Side-chain changes in a minibinder against a putative pterin-4-alpha-carbinolamine dehydratase

The starting design was a 76-residue minibinder against a putative pterin-4-alpha-carbinolamine dehydratase from Actinomycetes. All structures here were computer models, and their binding was predicted, not measured.

Target sequence: MRREVPGAAGGARLGDMSADADNARPDADDRTRLTEEQIAEGLVDLPGWAFSEGSLTYTAVCETPQAAINLVAAIGQAANSQDHHPDLLWSYDEVTLDLRSHDVDGVTRRDLKLARSVSALSGEFDATPLGMD

Starting binder: QPRPRLLLTVEPRSPADAERERREHFEKLGLSPGEEASLRAALAAWASSEDRFPSLRPVSDEEARGATELLRARRR

Backbone model:
Amino acid sequence: MRREVPGAAGGARLGDMSADADNARPDADDRTRLTEEQIAEGLVDLPGWAFSEGSLTYTAVCETPQAAINLVAAIGQAANSQDHHPDLLWSYDEVTLDLRSHDVDGVTRRDLKLARSVSALSGEFDATPLGMD
Amino acid sequence: QPRPRLLLTVEPRSPADAERERREHFEKLGLSPGEEASLRAALAAWASSEDRFPSLRPVSDEEARGATELLRARRR
Repeated sequence: MRREVPGAAGGARLGDMSADADNARPDADDRTRLTEEQIAEGLVDLPGWAFSEGSLTYTAVCETPQAAINLVAAIGQAANSQDHHPDLLWSYDEVTLDLRSHDVDGVTRRDLKLARSVSALSGEFDATPLGMD
Repeated sequence: QPRPRLLLTVEPRSPADAERERREHFEKLGLSPGEEASLRAALAAWASSEDRFPSLRPVSDEEARGATELLRARRR
């Protein structure tokens, strides 16, 4: 009888409960190869991301080449933090990524997590997804 | 109109080889000092262990037009 009960009733209830639920899940859950339906569901709020041939792909169009380099830097930091790295092409003001999990030869929740971080970073650098027209 | 374009991957490399390759390519790219500093910081942070470093190579304009296909071909 102790800390778990008080922690469950702590401050940011919704955020804490969601984070606690995610932390309670085993790592196997985030490394499981997802179905195409699960991938499509994960991409609903990630405009510009596509699933094809076992990977997620995305191209950010930045306002300047400096913004693209800054985005590359930020993506690298996120990839290191998550210990999950994309292949990346930088072309002037465009940054293109290809994400997949080698151990399952497909897409997992780790790939979607990194994709979500990339989308957030793209927004911070005022980049737009290529092909959204 | 030719613009420098780089393919970046994370792969096993010695730190000395990775740094030499980055220096050589940065000189060819015509980056401003701020751009170069930002990219170097990002590439250093991409390595999560002593034996994994970003690899850079220039790509042609034709390769860059098919960026998704280029990246997929590398993963095969």

The binder laid its first strand alongside a target strand, with L6 and L8 making backbone hydrogen bonds to target W90 and L88. Its second helix rested E35 and S38 on target I69, and A42 on target A73. W46 sat among target I75, G76, H85, P86 and L88 and hydrogen-bonded to the backbone of target V72. Near the C-terminus, L71 lay across the target's sheet and R75 formed a salt bridge with target D98.

Each design below was made from the template, meaning the best design up to that point. Residues belong to the binder unless marked as the target's.

1. W46M with S60T was predicted to bind worse. No reliable pose emerged, so the new contacts were unknown. S60 had made no lasting contact, which left W46M the likelier cause: methionine has neither the broad ring of tryptophan nor an NH on its side chain to donate to the backbone of target V72.

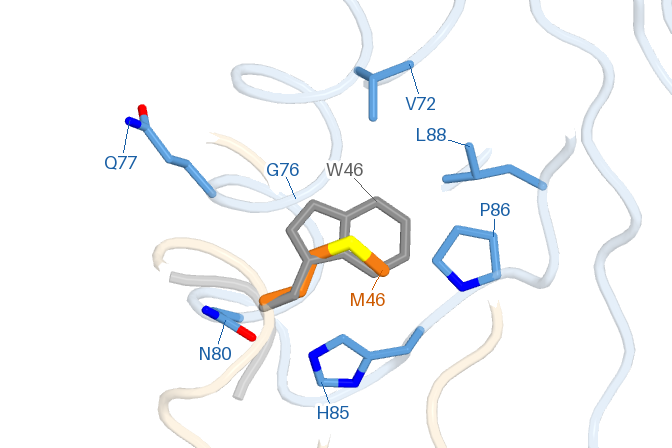
W46M, with the old side chain gray, the new one orange and target residues, including V72, H85 and L88, blue. Dashes in these pictures mark polar contacts in a single prediction; only those that persist from model to model count as bonds in the text.

2. L8I with L71M was favored by the calculation and became the template. I8 kept both the backbone bond and the packing with target L88. M71 still lay against target D87, L88, T96 and D98, though no longer L89 or L97, and binder L31 gained contact with target W90. Both substitutions preserved hydrophobic character and may have refined the fit, but their effects could not be separated.

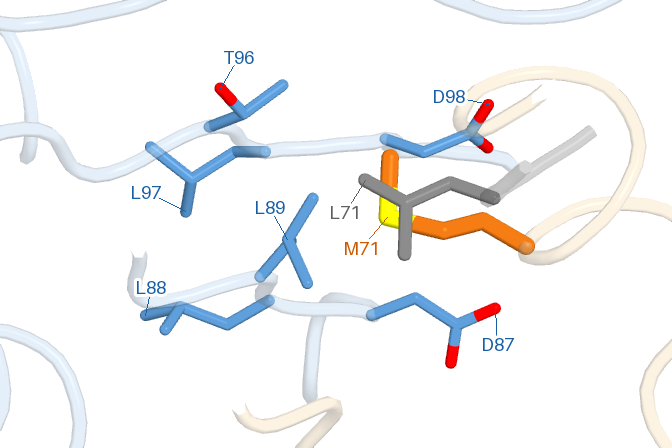
L71M beside target D87, L88, L89, T96 and D98.

3. L6P, L31F, A42G and R72L together were predicted to diminish binding greatly. The binder could not be placed reliably, and each substitution was a plausible cause. Proline lacks the backbone NH used in strand pairing, phenylalanine might have crowded target W90, and glycine tends to loosen a helix. Leucine could not replace the salt bridges that R72 had made with target E53 and D98.

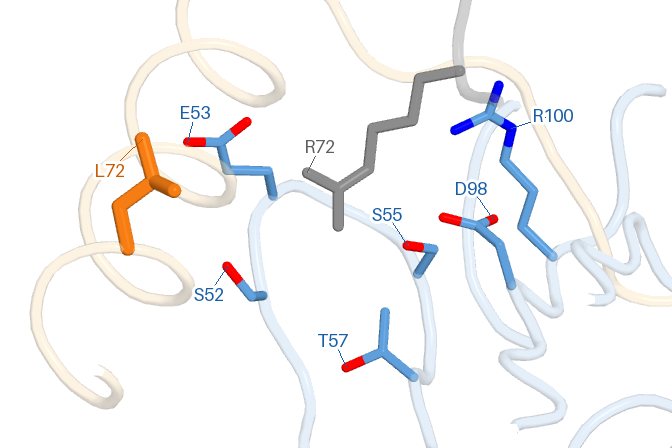
R72L laid onto the template's pose, near target S52, E53, S55 and D98.

4. P12R left predicted binding about the same and was not kept. Neither side chain at this loop position made steady contact with the target, so the added charge presumably had no partner.

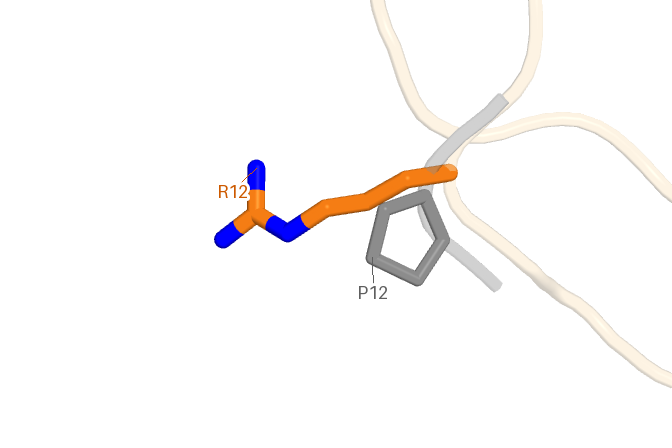
P12R, with no target residue near enough to draw.

5. The calculation disfavored P4Q with I8N, and gave no dependable pose. P4 had touched target W90 and made a backbone bond with target Y92, while I8 had paired with target L88. Asparagine is polar and a poorer strand former than isoleucine, so it may have weakened that pairing, though losing the rigid proline could also have mattered.

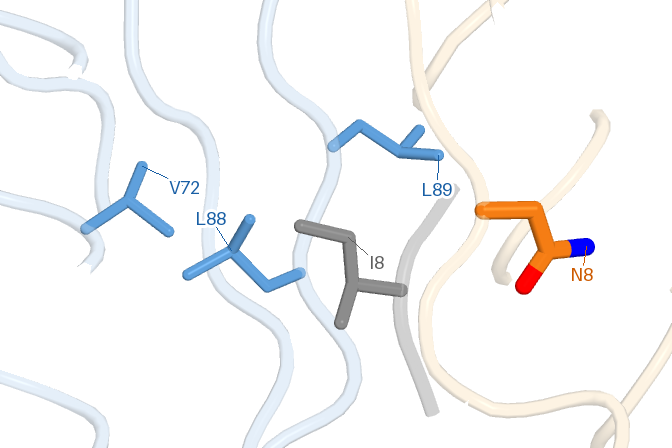
I8N near target V72, L88 and L89.

6. R13I, E35Q, T68P and M71I were predicted to boost binding, and all were carried forward. T68 had only grazed target D98, whereas the P68 ring rested on target T57 and T96. I71 covered less of the sheet than methionine, retaining target D87 and D98. Q35 stayed on target I69, joined by binder L39, and position 13 remained off the interface. The new packing from P68 and L39 was a reasonable explanation, though no substitution was isolated.

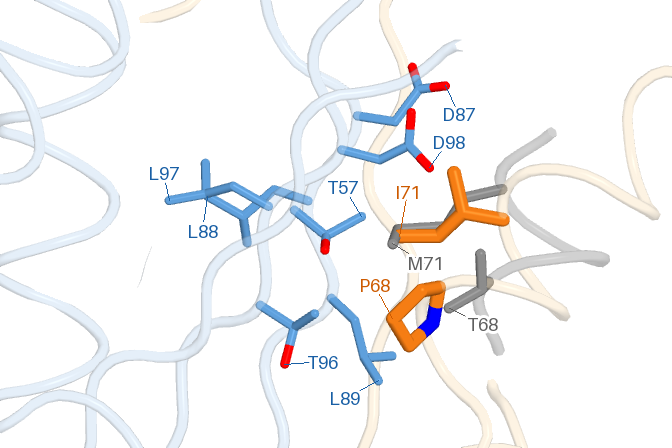
M71I and T68P beside target T57, D87, T96 and D98.

7. A design carrying T9V, S32T, S38G and S55V was predicted to bind worse. Glycine gave up the hydrogen bond from S38 to target Q66 and most of the contact with target I69, and A45 left target Q77. V9 still touched target D87, but offered that carboxylate a methyl in place of a hydroxyl. Positions 32 and 55 made no steady contact, leaving T9V and S38G the main suspects.

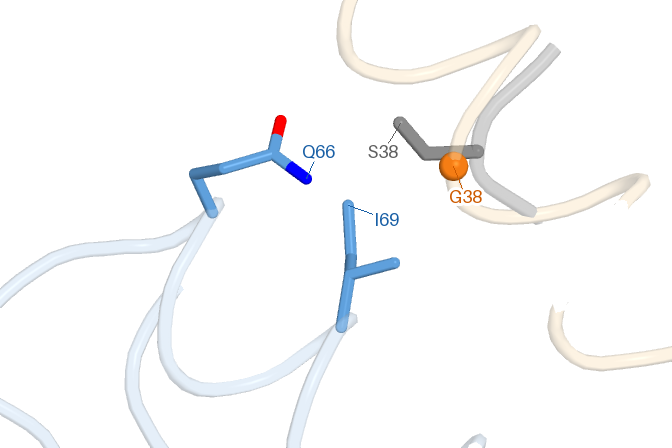
S38G beside target Q66 and I69.

8. L6F, S38L, A64M and I71H were disfavored as a set. H71 lost the contacts with target D87 and D98 and only brushed target S52, while binder L70 moved onto the sheet. This suggested that the more polar histidine suited the patch poorly. F6 stayed paired with target W90 and M64 packed against target L89, but the hydrogen bonds from positions 38 and 5 to target Q66 and S91 disappeared, so the cost may have been shared.

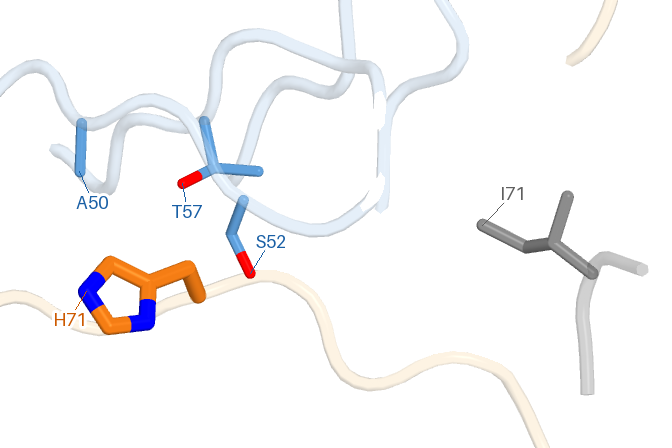
I71H near target A50, S52 and T57, with the old binder laid onto the new pose.

9. E24R with I71M made no appreciable difference to predicted binding, and the template stood. Position 24 stayed clear of the target. Methionine added target L88, L89 and T96 to the contacts isoleucine had made, yet the wider footprint brought no evident benefit. Either hydrophobic side chain appeared adequate.

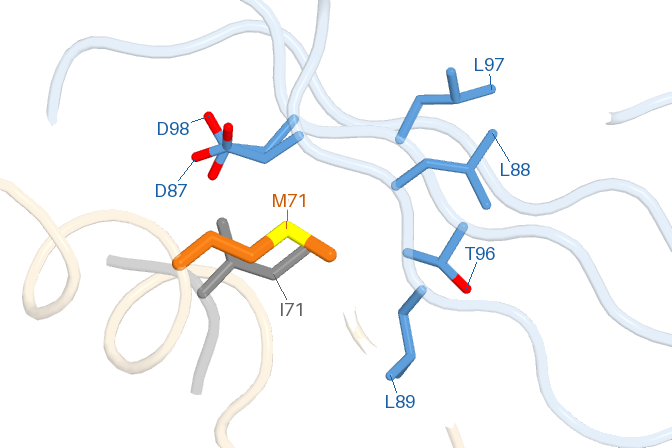
I71M over target D87, L88, L89, T96 and D98.

10. L6Y alone was predicted to bind far worse. Tyrosine kept the backbone bond and packing with target W90, but S38 lost contact with target I69, and A45 with target Q77. The larger, more polar ring may have disturbed the seating of the second helix, although these modest changes did not fully explain so large a penalty.

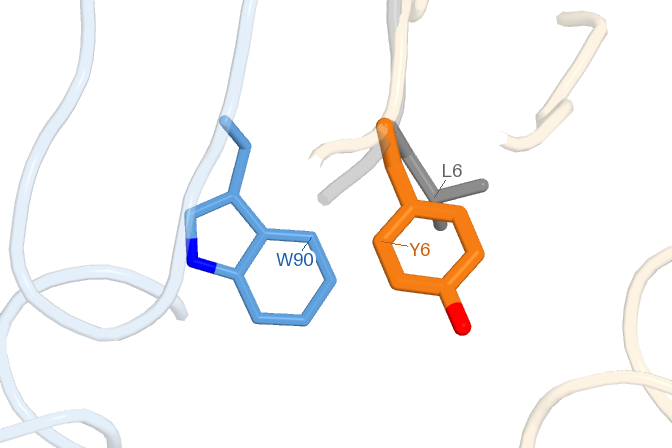
L6Y next to target W90.

11. The calculation strongly disfavored R5E, V10I, L39S and A45K together, and no trustworthy pose resulted. All four positions had touched the target: R5 at target S91, V10 at target H85, L39 at target I69 and W90, and A45 at target A73, Q77 and N80. Serine probably sacrificed hydrophobic packing, and lysine may have been too long for alanine's place, but the individual effects were unknown.

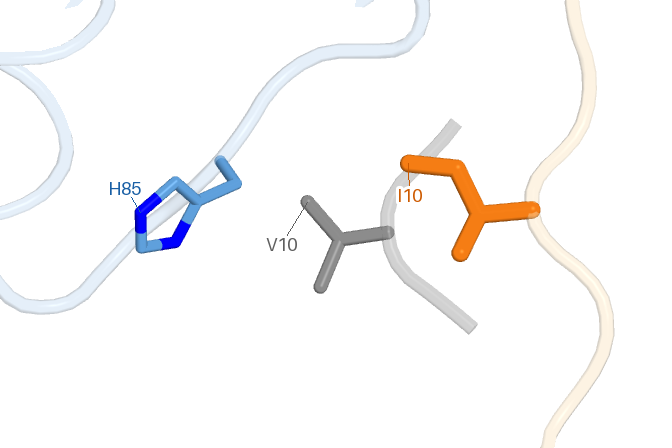
V10I laid onto the template's pose, beside target H85.

12. V10Q, A47Q, R72Y and R75Y were predicted to diminish binding. Q10 still touched target H85, and Q47 kept the backbone bond to target N80. The tyrosines, however, removed the salt bridges from R72 to target D98 and from R75 to target D87. Y72 packed against the sheet, while Y75 found no steady partner. These acidic residues seemed better served by positive charge than by aromatic rings.

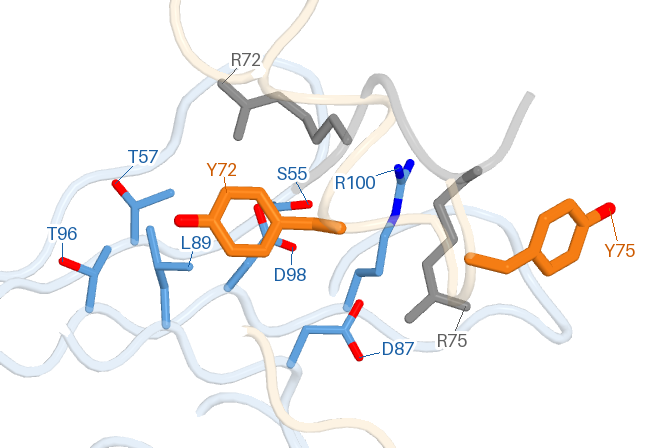
R72Y and R75Y near target D87, L89, D98 and R100.

13. F53M was predicted to bind better and joined the template. Neither residue, on the binder's second strand, made lasting contact with the target, so the contacts did not explain the gain. An effect on the binder's own packing was one possibility.

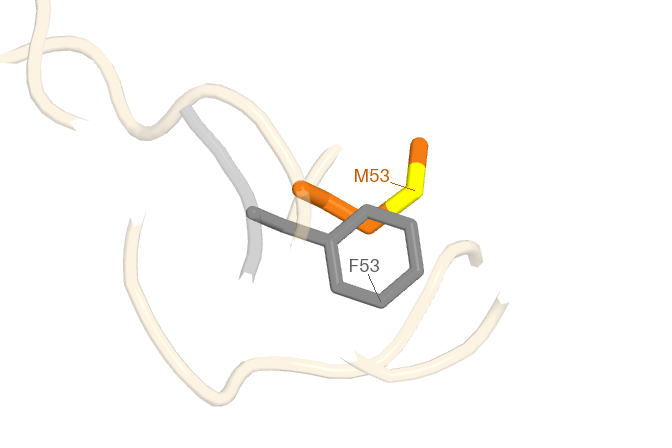
F53M, with no target residue within drawing distance.

14. T9V with S38G was disfavored by the calculation. As in design 7, V9 remained against target D87, while G38 lost the bond to target Q66 and scarcely reached target I69. The pair was thus unfavorable without S32T and S55V, but which member was responsible remained open.

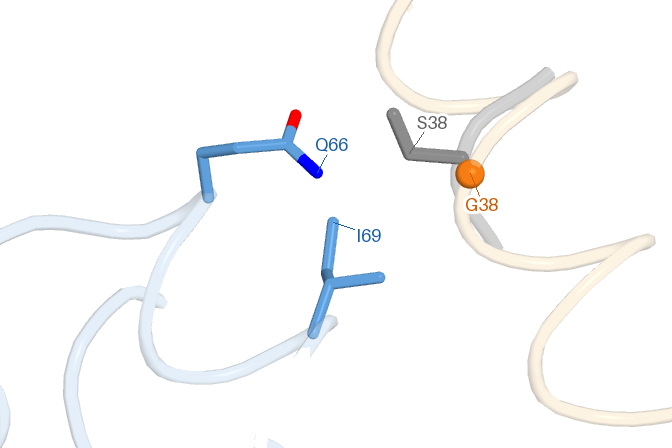
S38G with target Q66 and I69 alongside.

15. R3P with S38T was predicted to bind much worse, and the binder shifted on the target. P3 kept the contact with target Y92 and added target P65. T38 stayed on target I69 but lacked the bond to target Q66, while A45 left target A73 and A67 reached target T96. Either a stiffer N-terminus or a beta-branched residue in the helix could have caused the shift.

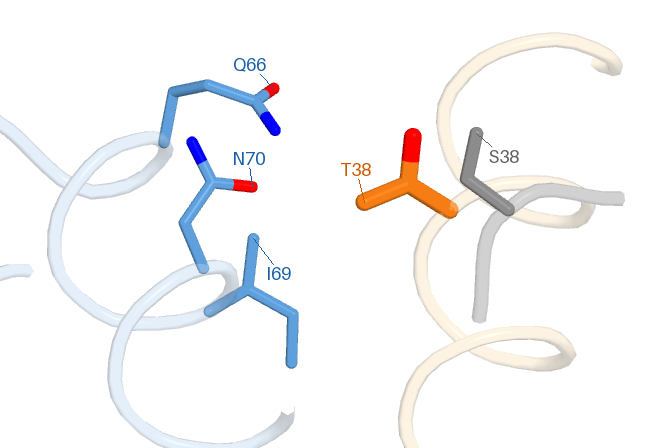
S38T near target Q66, I69 and N70, with the old binder laid onto the new pose.

16. R22H with S38G was predicted to boost binding and became the template. Position 22 had no steady target contact before or after, and G38 again only skimmed target Q66 and I69. Q35 gained packing against target I69, and A42 against target V72, perhaps because glycine let the helix settle differently. I8, V59 and R72 lost contacts with target L88, L89 and S52, respectively. The serine's hydrogen bond was evidently dispensable here. That pointed toward T9V in designs 7 and 14, although R22H might instead have outweighed a cost of glycine.

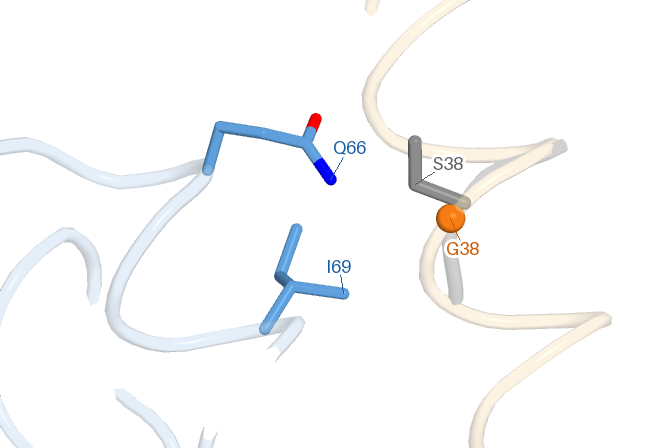
S38G shown with target Q66 and I69.

17. I8V alone was predicted to diminish binding. Valine kept the backbone bond with target L88 and even restored packing there, and V59 regained target L89. The contacts therefore did not account for the result. Isoleucine's extra carbon may have helped fill space in or near the interface.

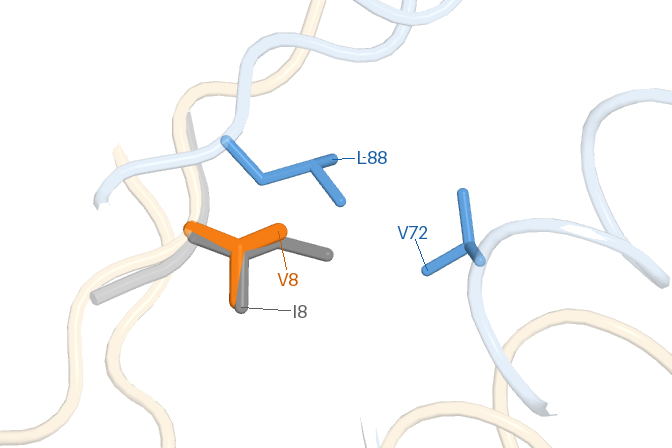
I8V beside target V72 and L88.

18. W46V was heavily disfavored by the calculation. Tryptophan had packed against target V72, G76, P86 and L88 and hydrogen-bonded to the backbone of target V72. Valine made only glancing contacts and no such bond, and Q35 came off target I69. This single substitution supported the inference from design 1 that the site wanted a large ring bearing a hydrogen-bond donor.

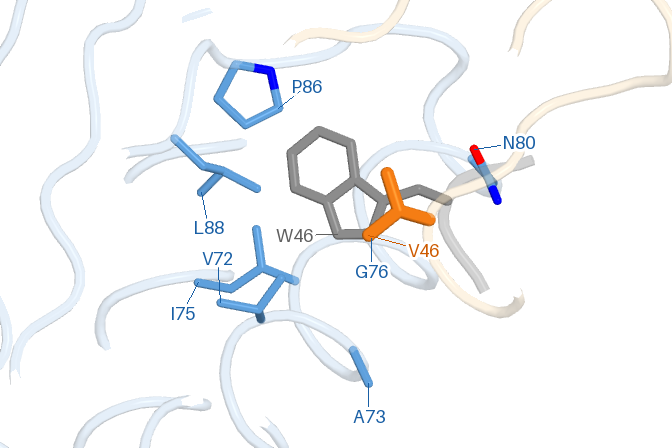
W46V among target V72, G76, N80, P86 and L88.

19. S48D with P68I was predicted to bind worse. D48 packed against target N80, which serine had only brushed. I68 touched target T96 instead of T57, and R75 came against the similarly charged target R100. Losing proline's shape or adding a negative charge not far from target D83 in sequence position could have hurt, but the contacts gave no clear answer.

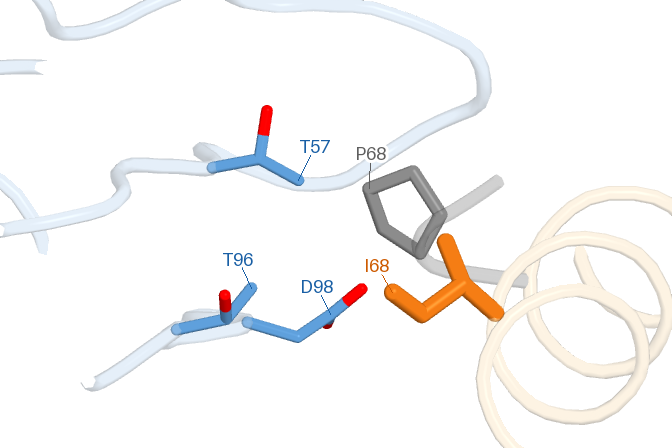
P68I near target T57, T96 and D98.

The best design overall was design 16, which carried L8I, R13I, R22H, E35Q, S38G, F53M, T68P and L71I relative to the start. It was predicted to bind far better than the starting design, with a confidently modelled interface.

Final binder: QPRPRLLITVEPISPADAEREHREHFEKLGLSPGQEAGLRAALAAWASSEDRMPSLRPVSDEEARGAPELIRARRR

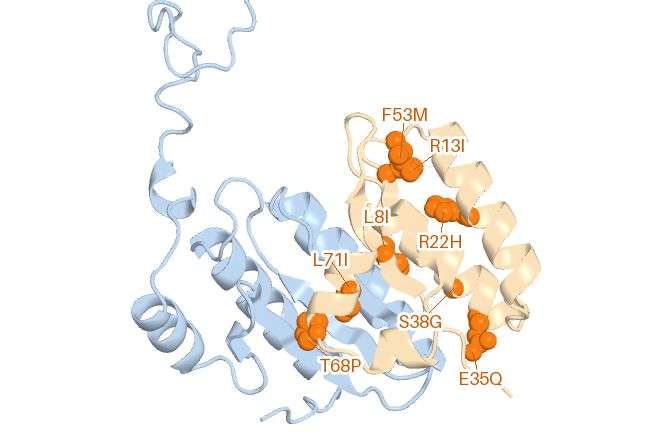
The final complex, with the target pale blue, the binder pale orange and side chains that differ from the start as orange spheres.

The predictions favored a binder that paired its first strand with target L88 and W90 and set W46 between the target's helix and the stretch around target P86 and L88. Single substitutions gave the clearest evidence: tryptophan was strongly preferred to valine at 46, leucine strongly to tyrosine at 6, and isoleucine to valine at 8. Methionine was preferred to phenylalanine at 53, away from the interface.

The remaining preferences came from combined substitutions and were less certain. Favored designs faced the target's helix with hydrophobic L39 and small residues at 38, 42 and 45, and kept T9 beside target D87. Over the sheet, the predictions favored proline at 68, isoleucine or methionine at 71, and arginines at 72 and 75 for target D98 and D87. They argued against proline or aromatic rings at 6, polar residues at 8, 39 or 71, and uncharged replacements for those arginines.